# Shaping a minibinder against prefoldin subunit beta

A tyrosine stood out at this site, offering its ring for packing and its backbone for strand pairing. It belonged to our target, prefoldin subunit beta from a Candidatus Aenigmatarchaeota archaeon. All the structures and binding effects described here were computed, and none was measured in a laboratory.

The target sequence was: MNEEQTQAMVMQFQQYQQQLQSVLIQKETLQMQLMEMNKAVEELDSSKNEKAYKITGQIMVSKPVEDIKKELLETKEALEIRIQSMEKTEEKITLKLKEMESELRKLMK

The starting minibinder, 88 residues long, was: MSEEEFEELLRKIAAVLAEYRKKNPEDYTVVIDAPEDEEERKKAVERLKAALESGSGGPGFAAGDAANVFARLDEPIRKRILSILEEQ

In silico complex, binder last:
């Protein structure tokens, strides 16, 4: 492998590292949202009131607690799928980085 | 505090959160229990104030989403929402 090909591999390695960092940040954000959804459902389960206010963006609506719980649970399921997708992407990039690191180490010895 | 006063307060808060969301495009939902009587609404406002001052959920009722959203807000935005709550 010539020096030009080695430099291209180093650049690609750095690009994958940046992608990994982005995926990890996105996954952490989704995990925080999931934890918030779980807490919201728990609070609604313990509530004695028939209605609650849901604020999304600049819209506020008063709805029955059961309707809001259903909506939150649907959102929770979507978040879980996205988190699983991020976990698969993370694993793929991590494995690729390990392979490239091994090859780069051989070339630089 | 009447139901209408409480709802108007929440609408003002929603407007501030929407402005923040435009600059920080995180998806979030805030859920706040709808107390049936005037005394419970006053207690709910005090819980919201406490959450904003501490930057966390604090003790008492506040929907988890509300507490976590407030913790992520910049201090100027938190103070704007606090000012709205204190005007009541």
């Amino acid at each position: 492998m010539n020096e030009e090909q080695t430099q291209a591999m180093v650049m690609q390695f750095q690009q994958y590292q940046q992608q990994l960092q982005s995926v990890l940040i996105q996954k952490e954000t989704l995990q925080m949202q999931l934890m918030e959804m779980n807490k919201a459902v728990e609070e609604l389960d313990s509530s004695k009131n028939e209605k609650a206010y849901k604020i999304t963006g600049q819209i506020m609506v008063s709805k029955p607690v059961e309707d809001i719980k259903k909506e939150l649970l649907e959102t929770k399921e979507a978040l879980e799928i996205r988190i699983q997708s991020m976990e698969k992407t993370e694993e793929k990039i991590t494995l690729k980085l390990k392979e490239m690191e091994s090859e780069l180490r051989k070339l630089m010895k | 505090m009447s139901e209408e006063e409480f709802e108007e307060l929440l609408r003002k808060i929603a407007a501030v959160l929407a402005e923040y969301r435009k600059k920080n495009p995180e998806d979030y939902t805030v859920v706040i229990d709808a107390p049936e009587d005037e005394e419970e609404r006053k207690k709910a406002v005090e819980r919201l104030k406490a959450a904003l001052e501490s930057g966390s959920g604090g003790p008492g009722f506040a929907a988890g989403d509300a507490a976590n959203v407030f913790a992520r807000l910049d201090e100027p935005i938190r103070k704007r929402i606090l000012s709205i709550l204190e005007e009541q």

That tyrosine, target Tyr53, met Phe6, Glu7 and Leu10 on the binder's first helix. Binder residues 30 to 34 ran alongside the target's strand, while the binder's third helix faced target Glu36. Each variant was made from, and compared with, the best design so far, which we will call the baseline.

## p.Ala34Val and p.Ala63Arg

Following p.Ala34Val and p.Ala63Arg, the binder was predicted to bind less tightly. Its loop residue Ala34 had nestled against target Lys51, Ala52 and Tyr53, while Ala63 only grazed target Glu43. The variant could not be placed reliably on the target. Valine may have crowded the strand, but either substitution could have been responsible, and neither was kept.

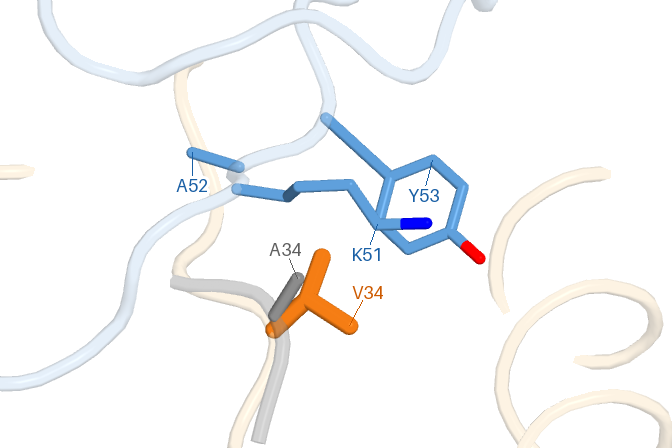
The p.Ala34Val substitution beside target Lys51, Ala52 and Tyr53, with the old side chain gray, the new one orange and target residues blue. Here and below, any dashes link polar atoms that lie close in one sampled model; only those that persist from model to model count as bonds in the text.

## p.Tyr28Leu and p.Asn68Leu

In the variant with p.Tyr28Leu and p.Asn68Leu, the modelled interaction was strengthened. Binder loop position 28 remained peripheral. On the third helix, Leu68 kept asparagine's contact with target Glu36 and also reached Lys39, plausibly because even charged side chains have nonpolar stems. Nearby, binder Val69 settled against target Glu36, and binder Arg72 against target Met32. Both substitutions entered the baseline, their separate contributions unresolved.

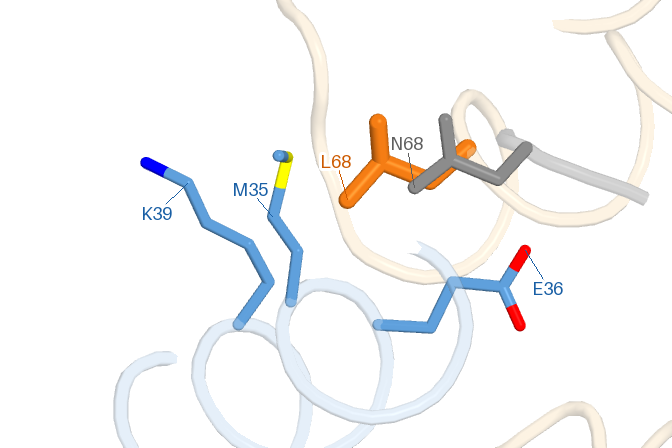
The p.Asn68Leu substitution with target Met35, Glu36 and Lys39.

## p.Ala34Ser

Modelling suggested that, upon p.Ala34Ser, the binder lost affinity. Serine preserved alanine's packing and its backbone hydrogen bond with target Lys51, and even added a hydrogen bond to target Tyr53. Perhaps that bond did not repay the cost of stripping water from a hydroxyl in a snug space. Alanine stayed.

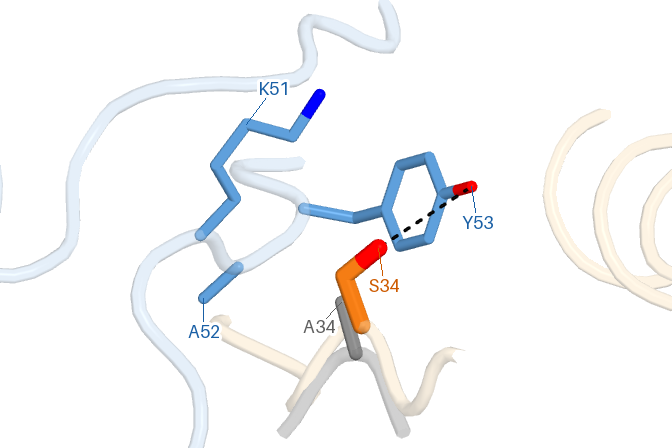
The p.Ala34Ser substitution with target Lys51, Ala52 and Tyr53.

## p.Asp33Asn and p.Ala63Leu

The predicted outcome of p.Asp33Asn with p.Ala63Leu was a loss of binding. On the binder's strand, position 33 traded a hydrogen bond to target Ser47 for contact with Asn49. The new leucine leaned on target Glu43, and binder Ala34 slipped off target Ala52. That suggested a shifted fit, attributable to neither substitution alone, and the pair was dropped.

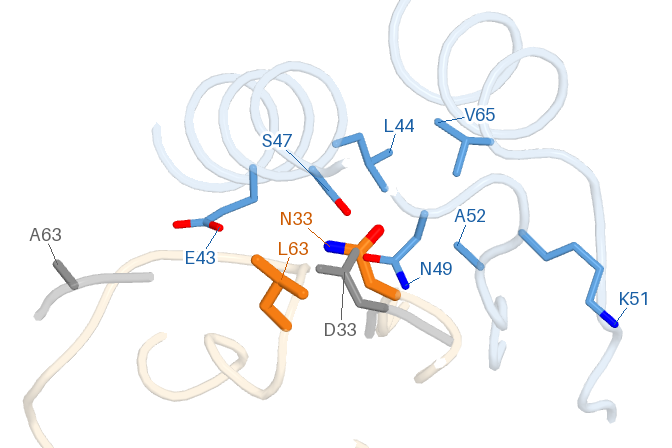
The p.Asp33Asn and p.Ala63Leu substitutions among target residues including Glu43, Ser47, Asn49 and Ala52.

## p.Ile32Tyr and p.Leu68Gln

With p.Ile32Tyr and p.Leu68Gln, the binder was expected to bind far more weakly than the baseline. Its Ile32 had paired backbones with target Tyr53, and its Leu68 had rested on target Glu36 and Lys39. No trustworthy arrangement emerged for the variant, so crowding by the ring and lost nonpolar packing remained guesses. The baseline stood.

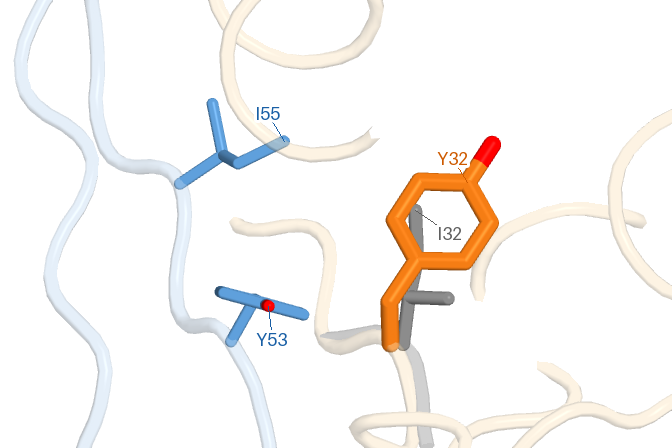
The p.Ile32Tyr substitution with target Tyr53 and Ile55.

## p.Ala63Ser and p.Asp65Asn

The variant with p.Ala63Ser and p.Asp65Asn far outperformed the baseline in predicted binding. On the binder's third helix, Asp65 had simply touched target Ala40. Asn65 lay against target Lys39 and Ala40, hydrogen-bonded to the backbone of target Glu36, and used its own backbone to bond with target Glu43.

Removing a negative charge between these glutamates probably eased repulsion. Binder Ser63 made no lasting contact, though an indirect contribution remained possible. Both substitutions were carried forward.

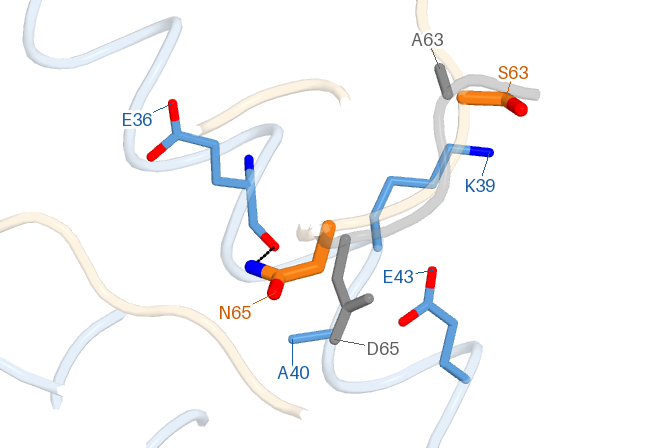
The p.Asp65Asn and p.Ala63Ser substitutions with target Glu36, Lys39, Ala40 and Glu43.

## p.Leu10Lys and p.Glu36Ser

Following p.Leu10Lys and p.Glu36Ser, the binder was predicted to hold the target far less tightly. Its Leu10 had sat among target Tyr53, Ile55 and Met60, whereas its own Glu36, in a loop, merely brushed target Asn49. Pushing a charge into that hydrophobic patch seemed the likelier problem, although the variant's placement was too uncertain to tell. Neither was retained.

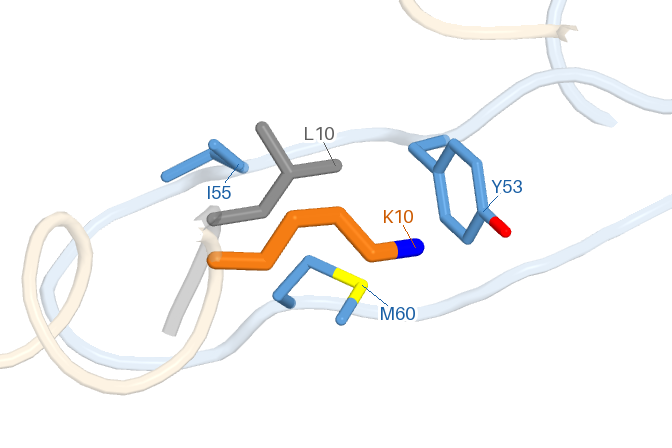
The p.Leu10Lys substitution, with the variant overlaid on the earlier design's pose, beside target Tyr53, Ile55 and Met60.

## p.Asp33Gln

In the p.Asp33Gln variant, the computed interaction was roughly preserved. Glutamine gave up the hydrogen bond to target Ser47 but still touched it, and bonded to the backbone of target Glu43 instead. The exchange apparently broke even, and the baseline kept aspartate.

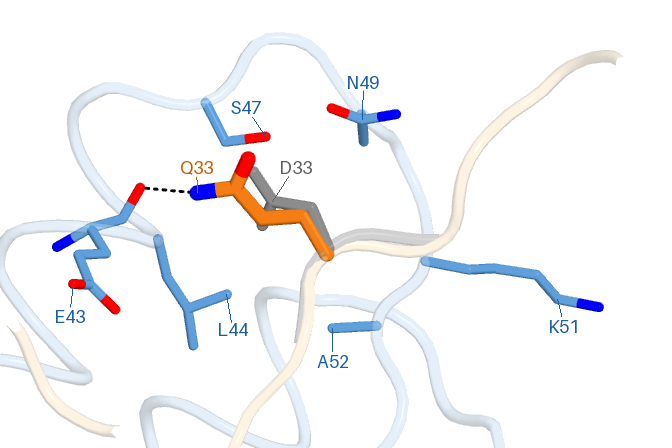
The p.Asp33Gln substitution among target residues including Glu43, Leu44 and Ser47.

## p.Ala18Ser and p.Val30Tyr

Modelling suggested that p.Ala18Ser with p.Val30Tyr cost the binder a great deal of affinity. Position 18, on its first helix, still met target Gln58. On its strand, Tyr30 kept valine's backbone pairing with target Ile55 and added packing there. These contacts did not explain the loss, and both substitutions were discarded.

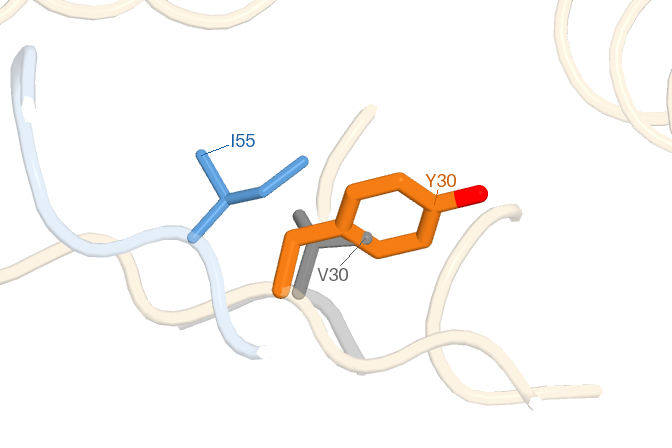
The p.Val30Tyr substitution with target Ile55.

## p.Phe6Leu

The predicted result of p.Phe6Leu was weaker engagement. Either side chain reached target Tyr53 from the first helix, but leucine probably made a poorer partner than a broad aromatic ring. Farther away, binder Asn65 lost touch with target Lys39. Phenylalanine remained.

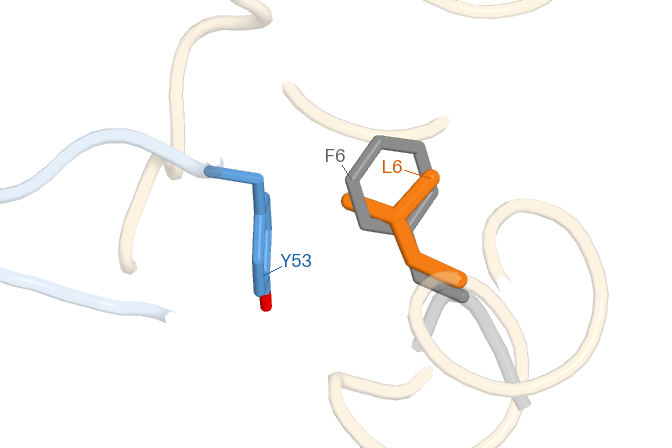
The p.Phe6Leu substitution with target Tyr53.

## p.Val69Lys

With p.Val69Lys, the binder was expected to bind more weakly than the baseline. Lysine maintained valine's contact with target Glu36 and added a salt bridge. However, its helix neighbour Asn65 lost its hydrogen bond to that glutamate's backbone, and binder Thr29 left target Met37. The new charge pair may not have compensated, and valine was retained.

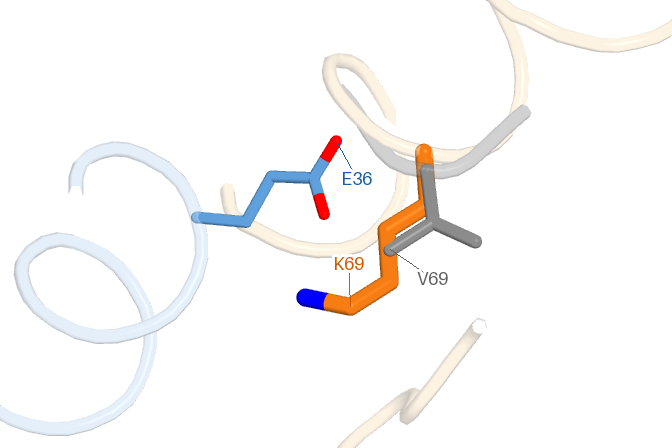
The p.Val69Lys substitution with target Glu36.

## p.Ala14Gln

The p.Ala14Gln variant outperformed the baseline in modelled binding. Alanine, on the first helix, had touched only target Gln58. Glutamine stretched across target Ile55, Ile59 and Met60 and hydrogen-bonded to the backbone of Thr56 and Gly57. Its length and amide tip seemed well suited to this target loop, and binder Leu17 and Thr29 also gained contact with target Thr56. The substitution joined the baseline.

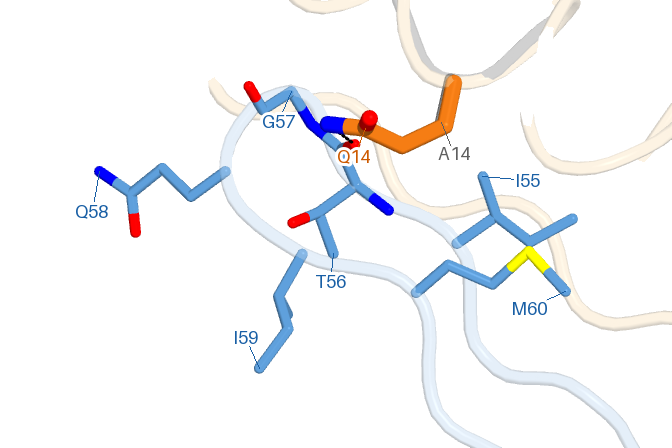
The p.Ala14Gln substitution with target residues Ile55 through Met60.

## p.Thr29Asp

Following p.Thr29Asp, the binder was predicted to bind far less tightly. Its loop threonine had fitted against target Met37, Lys54 and Thr56, which aspartate hardly reached. Binder Gln14 also exchanged its hydrogen bonds for one to the backbone of target Gln58. A carboxylate was probably ill suited to this partly nonpolar niche, and threonine stayed.

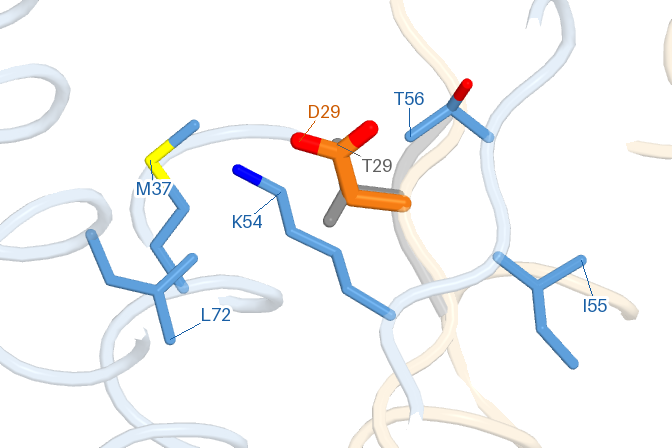
The p.Thr29Asp substitution with target Met37, Lys54, Ile55, Thr56 and Leu72.

## p.Lys43Ala

In the p.Lys43Ala variant, the predicted interaction was essentially unchanged. Neither residue at this position on the binder's second helix made sustained contact with the target, which likely explained the indifference. The substitution was not adopted.

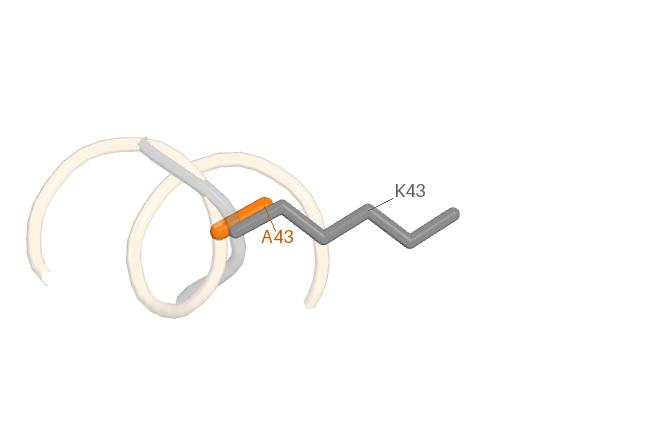
The p.Lys43Ala substitution, with no target residue near enough to draw.

## p.Gln14Ala and p.Thr29Asp

Modelling suggested that, upon p.Gln14Ala and p.Thr29Asp, affinity fell sharply. Alanine surrendered glutamine's packing and hydrogen bonds along the target loop. Binder Asp29 this time formed a salt bridge with target Lys54 and a hydrogen bond to Thr56, but lacked threonine's packing against Met37. Aspartate alone had already brought a large predicted loss, so alanine's share was unclear. The baseline held.

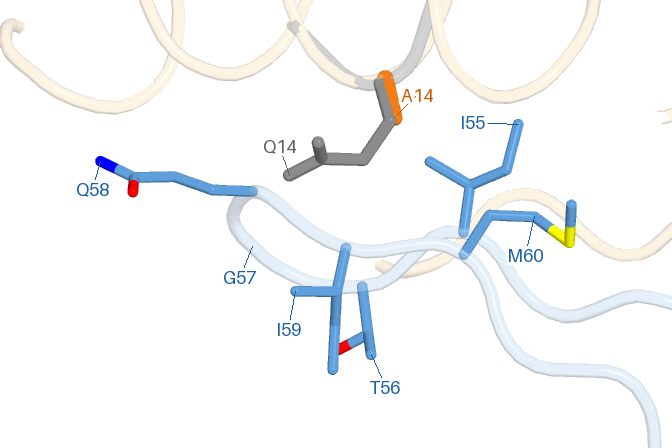
The p.Gln14Ala substitution with target residues Ile55 through Met60.

## p.Asp33Pro and p.Lys43Ala

The computed outcome of p.Asp33Pro with p.Lys43Ala was a loss of binding. Proline touched target Ser47 and Asn49 without aspartate's hydrogen bond, and binder Gln14 lost its bonds to the target loop. Binder Ala43 again made no stable contact and had been neutral alone, which pointed to proline, whose rigid ring often distorts strands. Neither was carried forward.

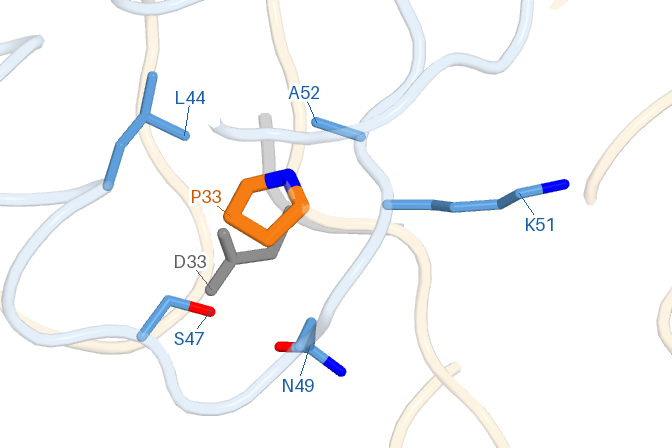
The p.Asp33Pro substitution with target Leu44, Ser47, Asn49, Lys51 and Ala52.

## What this target wanted from a binder

The best design combined p.Ala14Gln, p.Tyr28Leu, p.Ala63Ser, p.Asp65Asn and p.Asn68Leu. It was predicted to bind far better than the starting design, through a confidently modelled interface.

Its sequence was: MSEEEFEELLRKIQAVLAEYRKKNPEDLTVVIDAPEDEEERKKAVERLKAALESGSGGPGFASGNAALVFARLDEPIRKRILSILEEQ

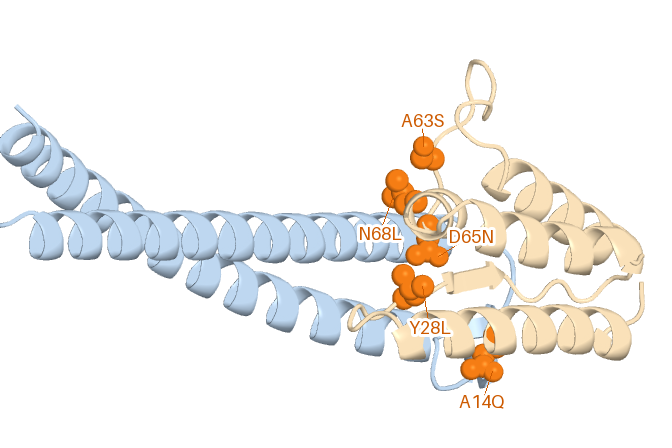
The whole final complex, with the target pale blue, the binder pale orange and side chains that differ from the start shown as orange spheres.

The predictions favored backbone pairing of binder Val30, Ile32 and Ala34 with target Ile55, Tyr53 and Lys51, while binder Val31 lay against the target's helices. They preferred alanine at binder position 34 and accepted aspartate or glutamine at 33. Around target Tyr53, they favored an aromatic ring at binder position 6 and, apparently, a hydrophobic side chain at 10. The target loop was best served by glutamine's long amide at 14 and uncharged threonine at 29. Facing the helix bearing target Glu36, the favored binder residues were neutral Asn65 and nonpolar Leu68 and Val69, with Arg72 supplying a salt bridge.

In the binder, the predictions argued against aspartate at 29, serine at 34, leucine at 6 and lysine at 69. Less directly, through paired substitutions, they disfavored lysine at 10, tyrosine or proline in the strand, and bulky residues at 63. An added hydrogen bond or salt bridge did not guarantee better predicted binding, and the gains came where packing broadened as well.